# Side-chain changes in a nanobody designed against eIF1

The starting design was a 122-residue nanobody directed at eukaryotic translation initiation factor eIF1 from Endopterygota. Both structures and effects on binding were computed, not measured.

Target sequence: MSIQNLNTFDPFADAIKGADDDVQDGLVHIRIQQRNGRKTLTTVQGLSAEYDLKKIVRACKKEFACNGTVIEHPEYGEVLQLQGDQRENICQWLTKSGLAKPDQLKVHGF

Starting nanobody: QVQLQESGGGLVQAGGSLRLSCAVSGSIFYINSTDWYRQAPGKQRELVASLITGGSGRYADSVKGRFTITRDNAKNTVYLQMNSLKPEDTAVYYCHAWIELSEDSPIPVDYWGQGTQVTVSS

This is the structural model for those sequences.
Amino acid sequence: MSIQNLNTFDPFADAIKGADDDVQDGLVHIRIQQRNGRKTLTTVQGLSAEYDLKKIVRACKKEFACNGTVIEHPEYGEVLQLQGDQRENICQWLTKSGLAKPDQLKVHGF
Amino acid sequence: QVQLQESGGGLVQAGGSLRLSCAVSGSIFYINSTDWYRQAPGKQRELVASLITGGSGRYADSVKGRFTITRDNAKNTVYLQMNSLKPEDTAVYYCHAWIELSEDSPIPVDYWGQGTQVTVSS
Repeated sequence: MSIQNLNTFDPFADAIKGADDDVQDGLVHIRIQQRNGRKTLTTVQGLSAEYDLKKIVRACKKEFACNGTVIEHPEYGEVLQLQGDQRENICQWLTKSGLAKPDQLKVHGF
Repeated sequence: QVQLQESGGGLVQAGGSLRLSCAVSGSIFYINSTDWYRQAPGKQRELVASLITGGSGRYADSVKGRFTITRDNAKNTVYLQMNSLKPEDTAVYYCHAWIELSEDSPIPVDYWGQGTQVTVSS
């Protein structure tokens, strides 16, 4: 299954120019880190602070049969990190679990 | 401190071409992805092109076949080749990158350039 056209255009345009560290766009960003000599990782940023990300990562590890962890980021707060390219899996899981609506998900890079 | 600096904008007649550059400077370890956005007066910023390192470029429907995103890893510079320009392409174009600052950094950081004006006259 693929996440066709779920990565909608981000209309957030009133961000503070220059130092954009505090831009809040209300989206859940799903991105991959892919470089030589390292495993591919899927990063999920922007999930509501009300959610217990440790419980979410445990569920994802079981459902996707992958490793995962929650990492504290100095600018982004808690970020979910999963081993492998889990972009499609996490999009479907978050939607089915009711933790994010499809229009809140921004999937980077295809 | 990391900085993104766009250049190459300007005034061009419809049907013409421009090449935008985005130089990434500062102490960085690895650029994970780069994007170009644009914002016309009175409109919201829109994604134009995106490139994950190691992948293929992705484009908004309005620019497919006319715009090409590329990267020169040796220069840490991202390019947007814009061909067959239309007045509707008139906007400020912004470079964005998602960058690892060190080998031990767990999550990359987002950086934005200040923008470069592109004006396409009819």

Residues are numbered sequentially along each chain, without an antibody numbering scheme. In the starting model, CDR3 lay across the target's strands and an adjoining loop. Its Trp98 rested on target Arg31, Gln33 and Thr43, while Pro106, Ile107 and Pro108 covered the surface from Gln33 to His73. Binder Glu100 and Asp110 formed salt bridges with target Arg35 and Arg31, respectively. CDR1 met target Gln33 to Arg35, and CDR2 reached Ile32 and the C-terminus. Each variant was built from, and compared with, the best design available at that point, here called the working design.

## G55N

G55N was predicted to improve binding. Gly55, in CDR2, had made no steady contact, whereas asparagine hydrogen-bonded to target Gln34, a natural pairing of two amides. The pose also shifted: framework Gln39 met target Phe12, and framework Arg45 formed a salt bridge with target Asp10 while approaching the like charge of Lys106. The gain may therefore have had several sources. The change was kept.

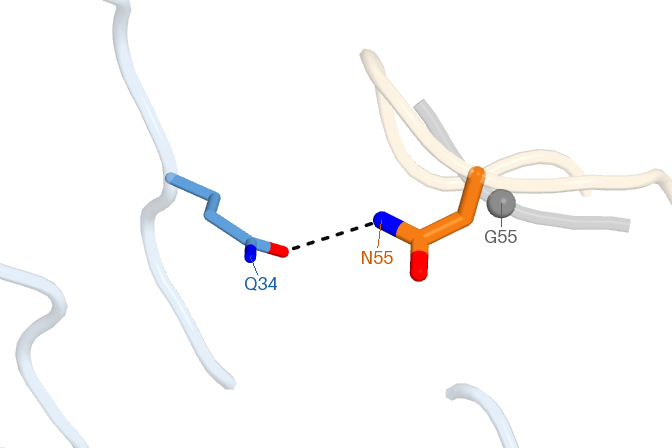
G55N beside target Gln34, with the old side chain gray, the new one orange and target residues blue. Dashes in these pictures mark polar contacts in a single prediction; only those that persist from model to model count as bonds in the text.

## I107T

The predicted effect of I107T on target engagement was a large reduction. Ile107, in CDR3, had nestled against target Ile71, His73, Tyr76 and Val79; with threonine, no reliable pose emerged. Threonine is also β-branched, but its hydroxyl was presumably ill suited to this largely nonpolar patch.

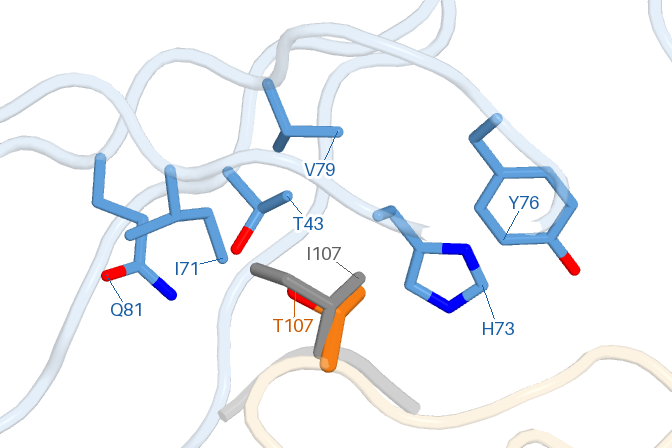
I107T among target Thr43, Ile71, His73, Tyr76, Val79 and Gln81.

## D110S

With D110S, the complex was expected to form far less readily. Asp110, in CDR3, had paired with target Arg31 and hydrogen-bonded to Tyr76, and the serine variant could not be placed with confidence. Serine can hydrogen-bond but offers arginine no countercharge, suggesting that the carboxylate mattered.

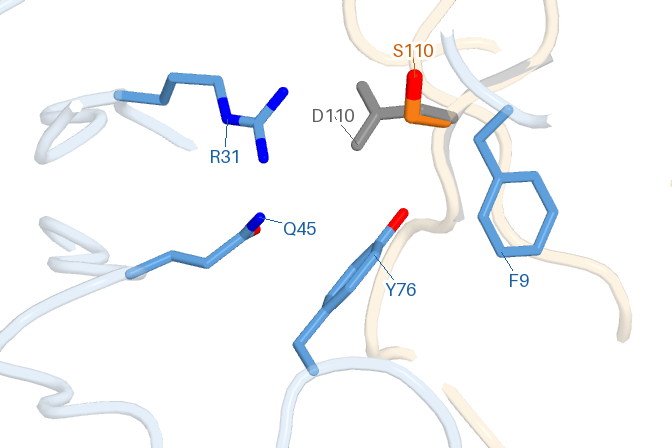
D110S overlaid on the earlier pose, near target Arg31, Gln45 and Tyr76.

## E100Y + D110L

E100Y + D110L was predicted to impair binding severely, and left the pose uncertain. The pair removed the CDR3 carboxylates that had engaged target Gln33 and Arg35 (Glu100) and Arg31 and Tyr76 (Asp110). Given the serine result, losing Asp110 may have sufficed, but the changes were not separated.

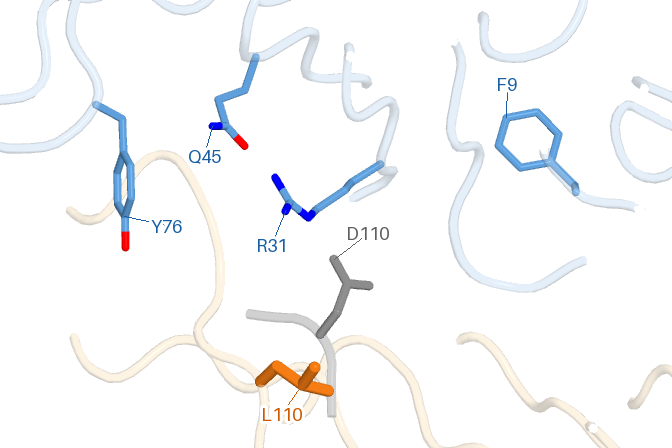
D110L near target Arg31, Gln45 and Tyr76.

## N55S + H96R

Predicted engagement fell sharply with N55S + H96R, and no dependable pose was found. The shorter serine might have missed target Gln34, which Asn55 had reached. His96, in CDR3, had lacked steady contacts, though arginine there added bulk and positive charge. Neither change could be blamed individually.

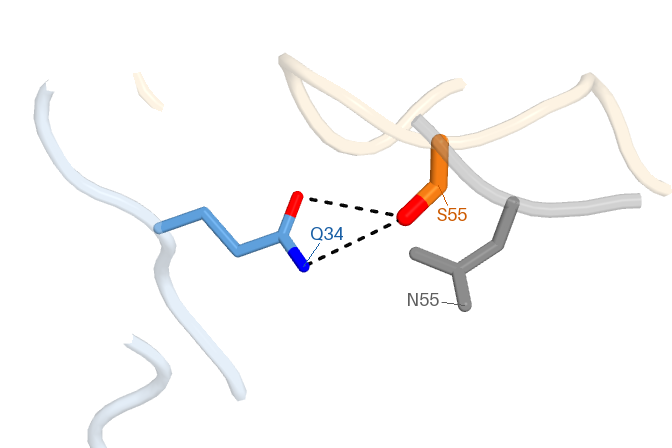
N55S beside target Gln34.

## N55S + I107D

A binder carrying N55S + I107D was expected to associate much less readily, and its placement was unresolved. Besides replacing the partner of target Gln34, the pair put a charge where Ile107 had met target Ile71 and Val79. Burying a carboxylate is costly, which would fit the threonine result, although N55S may have contributed.

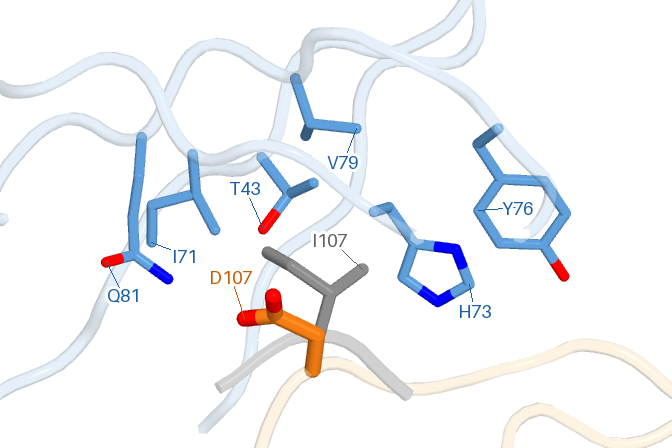
I107D overlaid on the earlier pose, among target Ile71, His73, Tyr76 and Val79.

## E100Q

E100Q made little difference to predicted binding. Glutamate had hydrogen-bonded to target Gln33 and paired with Arg35; neutral glutamine only grazed them. In a shifted pose, the binder's Pro106 backbone gained a hydrogen bond to target Gln33, while framework contacts with target Asp10 and Phe12 disappeared. The salt bridge at position 100 thus seemed dispensable, but the change was not adopted.

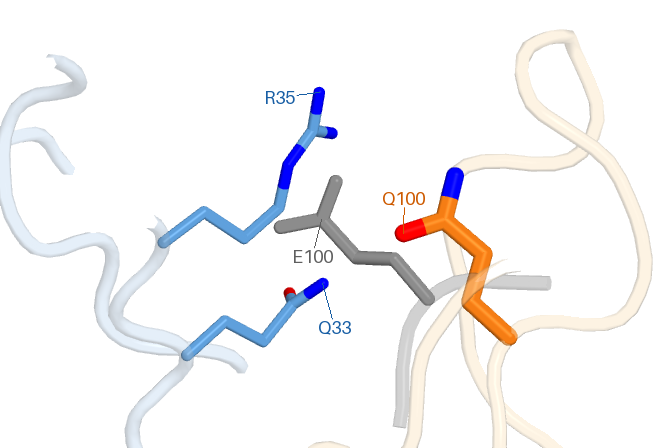
E100Q beside target Gln33 and Arg35.

## R58V

Modelled engagement improved with R58V. Arg58, in CDR2, had leaned on target Phe110, and valine lay against both Gly109 and Phe110. A compact nonpolar side chain plausibly fitted this terminus better than a long, charged one. Although framework Trp112 lost contact with target Phe9, the variant became the working design.

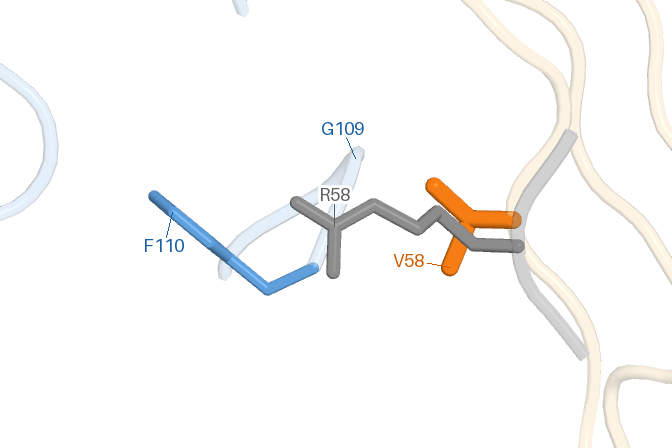
R58V beside target Gly109 and Phe110.

## N32H

After N32H, the complex was predicted to form less readily. Asn32, in CDR1, had rested on target Gln33; histidine also reached Arg35, and the pose moved. The larger ring may have displaced the binder, though the contacts alone did not explain the decline.

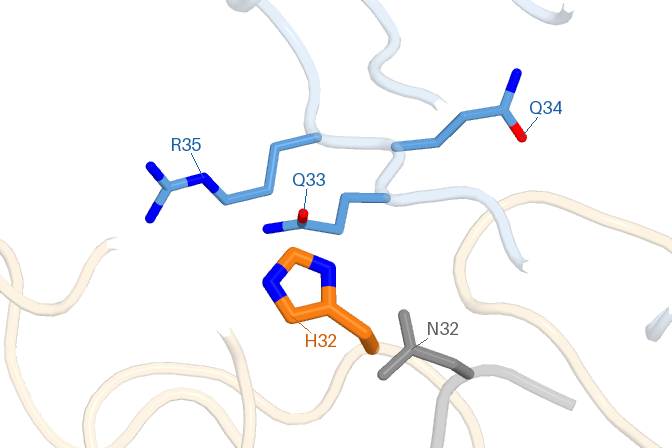
N32H beside target Gln33, Gln34 and Arg35.

## Y111R

Y111R was expected to weaken binding greatly, and yielded no trustworthy pose. Tyr111, in CDR3, had made no steady target contact, so no lost interaction accounted for this. Its ring may have supported the loop's conformation, or the added charge may have been unwelcome.

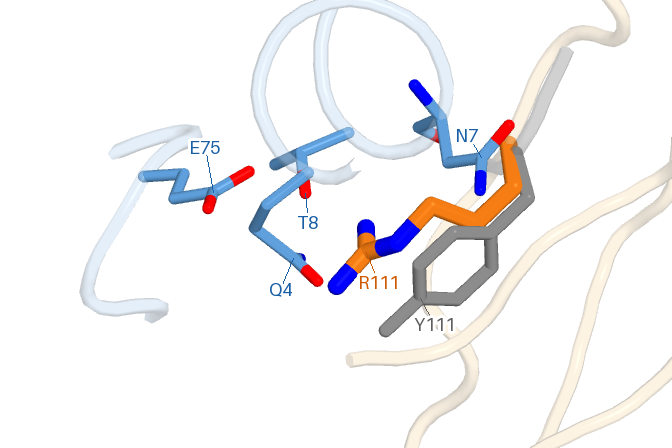
Y111R overlaid on the earlier pose, near target Gln4, Asn7, Thr8 and Glu75.

## G57P + V109S

G57P + V109S raised predicted engagement. In CDR3, Val109 had only brushed target His73, Glu75 and Tyr76, whereas serine hydrogen-bonded to His73, suiting that polar loop. Position 57 had no steady contact before or after, though proline could have stiffened CDR2. Binder Ile107 also gained target Thr43, and Trp112 gained target Phe12. Both changes were carried forward, their separate contributions unknown.

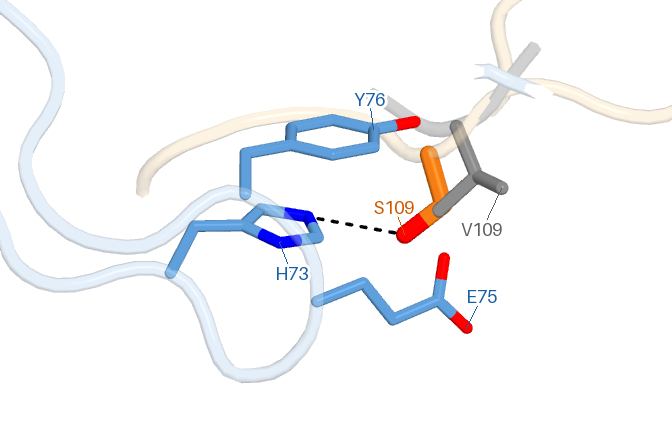
V109S beside target His73, Glu75 and Tyr76.

## I107V

With I107V, the complex was expected to form about as readily. Valine retained target Ile71, His73 and Val79, losing Thr43. Since threonine has nearly the same shape, nonpolar character appeared more important here than isoleucine's extra carbon. The working design kept Ile107.

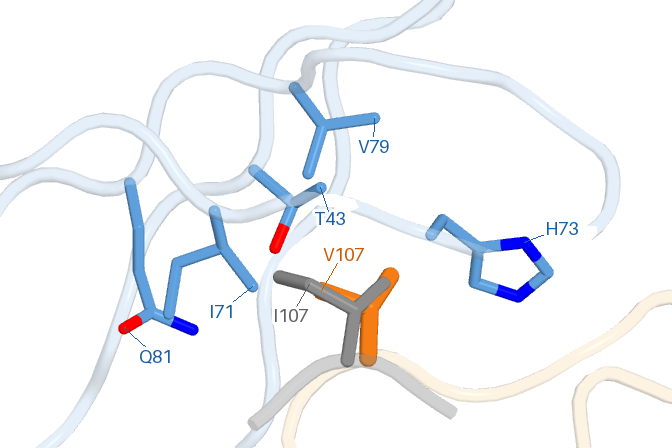
I107V among target Thr43, Ile71, His73, Val79 and Gln81.

## Y30E + I107H

Y30E + I107H heavily impaired modelled binding, with no credible pose remaining. Tyr30, in CDR1, had lain against target Arg35, and glutamate exchanged that aromatic surface for a charge. Histidine brought a polar ring to the patch around target Ile71 and Val79. The result fitted an aliphatic preference at 107 without isolating either change.

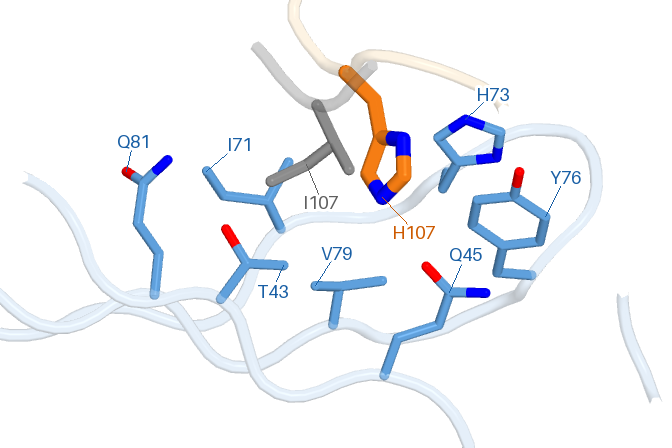
I107H overlaid on the earlier pose, among target Thr43, Ile71, His73, Tyr76 and Val79.

## P108I + S109G

Computed engagement dropped steeply with P108I + S109G, and the binder's position became uncertain. Pro108 had contacted target Gln33 and made a backbone hydrogen bond to His73, to which Ser109 also bonded. Removing proline's constraint while adding glycine may have loosened CDR3, besides deleting the serine hydroxyl.

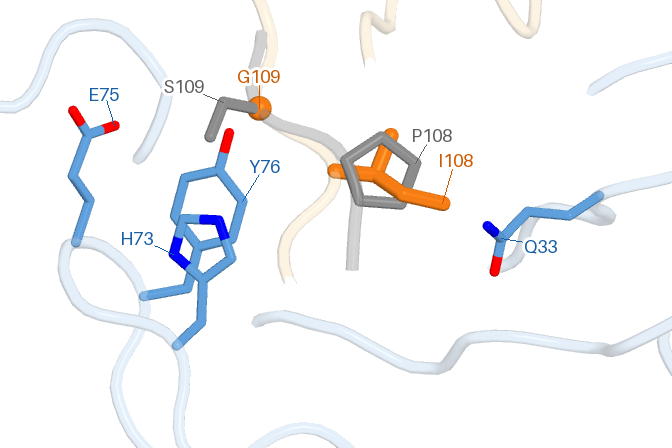
P108I + S109G overlaid on the earlier pose, near target Gln33, His73, Glu75 and Tyr76.

## I52S

I52S was predicted to make the complex form far less readily. Ile52, in CDR2, had sat against target Ile32 and Gly109, while serine held no steady contact. The pose shifted, breaking the binder's Asn55 bond to target Gln34, its Pro108 bond to His73 and its Arg45 contact with Phe12. Nonpolar bulk at 52 apparently helped seat the wider interface.

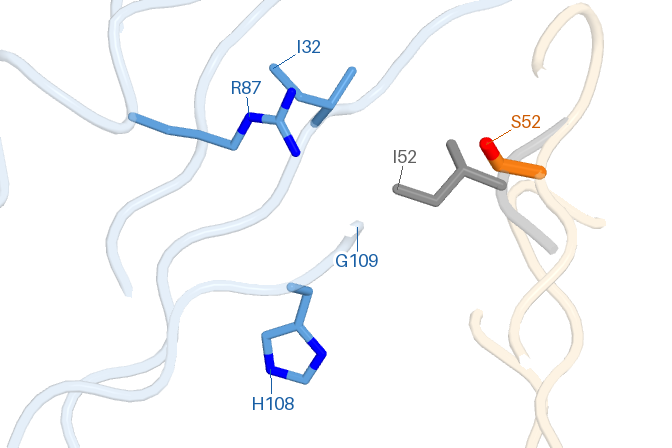
I52S near target Ile32, Arg87, His108 and Gly109.

## V58R

V58R was predicted to impair binding. The restored arginine still touched target Phe110 and hydrogen-bonded to the Gly109 backbone, but the pose moved, and binder Arg45 and Trp112 lost target Phe12. This agreed with the earlier preference for valine and suggested that an added hydrogen bond need not outweigh a disturbed fit.

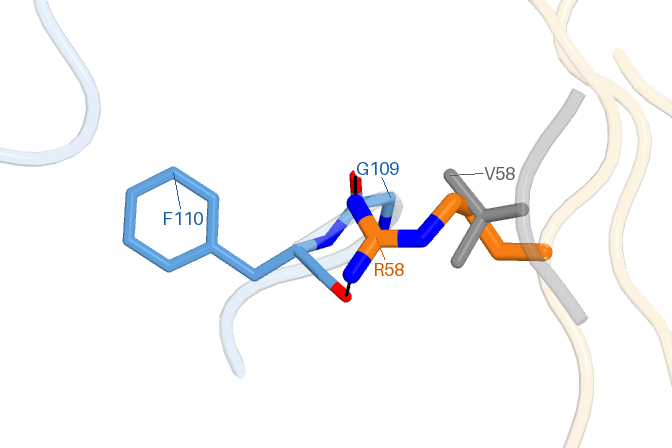
V58R beside target Gly109 and Phe110.

## E100Q on the later background

Predicted engagement increased when E100Q was introduced again. Glutamine once more gave up the salt bridge to target Arg35, making only slight contact there and with Gln33. Binder Phe29 now lay against Arg35, Trp98 hydrogen-bonded to target Tyr76, and Ile107 regained that ring, although framework contacts with target Phe12 were lost. The different outcome suggested a dependence on the intervening changes at 57, 58 and 109. Gln100 was retained.

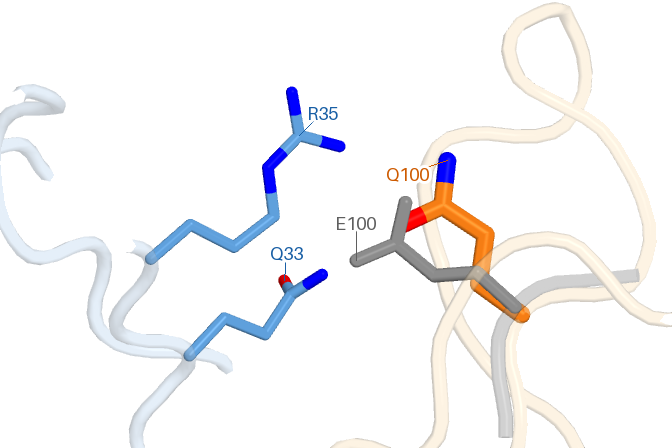
E100Q beside target Gln33 and Arg35.

## P106D + I107V

With P106D + I107V, the complex was expected to form much less readily, and no convincing pose was obtained. Pro106 had rested on target Ile71 and bonded through its backbone to Gln33, while Ile107 filled the neighbouring patch. Because I107V had been tolerated alone, albeit before E100Q, the likelier cause was aspartate, which removed a rigid ring and brought charge to a nonpolar contact.

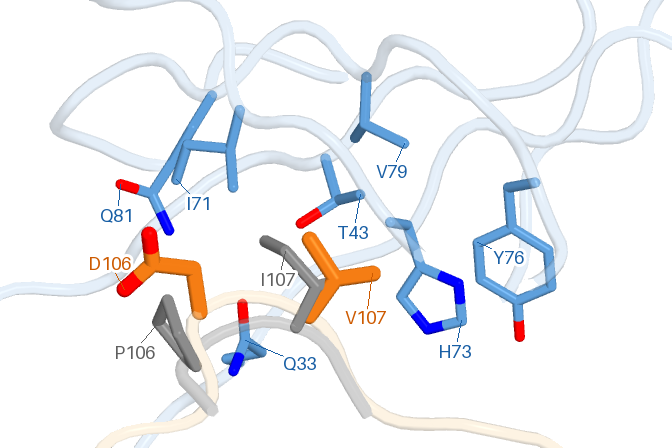
P106D + I107V overlaid on the earlier pose, near target Gln33, Ile71, His73, Tyr76 and Val79.

## D110W

D110W severely weakened computed binding, leaving no well-defined pose. Tryptophan could not reproduce the salt bridge between Asp110 and target Arg31, and its bulk may have crowded Tyr76. With small polar and large aromatic replacements both faring badly, the lost carboxylate was the simplest explanation.

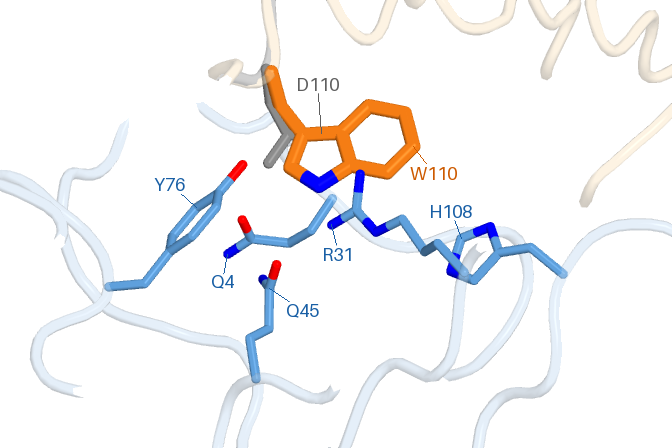
D110W overlaid on the earlier pose, near target Arg31, Gln45, Tyr76 and His108.

## The final design and the target's preferences

The best design carried G55N + G57P + R58V + E100Q + V109S. It was predicted to bind far better than the starting nanobody, through a confidently modelled interface.

Final nanobody: QVQLQESGGGLVQAGGSLRLSCAVSGSIFYINSTDWYRQAPGKQRELVASLITGNSPVYADSVKGRFTITRDNAKNTVYLQMNSLKPEDTAVYYCHAWIQLSEDSPIPSDYWGQGTQVTVSS

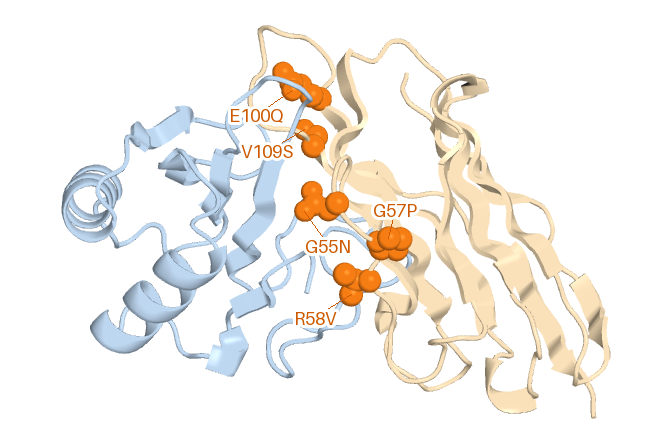
The whole final complex, with the target pale blue, the binder pale orange and side chains differing from the start shown as orange spheres.

The predictions favored an interface centred on CDR3, with isoleucine or valine at 107 against target Ile71, His73 and Val79, and aspartate at 110 facing target Arg31 and Tyr76. Binder Pro106, Pro108 and Ser109 bonded to target Gln33 and His73, although their value was tested only in paired changes; Trp98 lay across the strands and was never varied. In CDR2, the models preferred nonpolar Ile52 and Val58 against target Ile32 and the C-terminus, with Asn55 bonding to target Gln34. Near target Arg35, the binder's aromatic Phe29 and Tyr30 supplied the contact, and neutral Gln100 matched or surpassed glutamate.

The predictions disfavored polar side chains at binder positions 52 and 107, loss of the carboxylate at 110, histidine at 32, and arginine at 58 or 111. Charge pairing appeared essential at target Arg31 but optional at Arg35.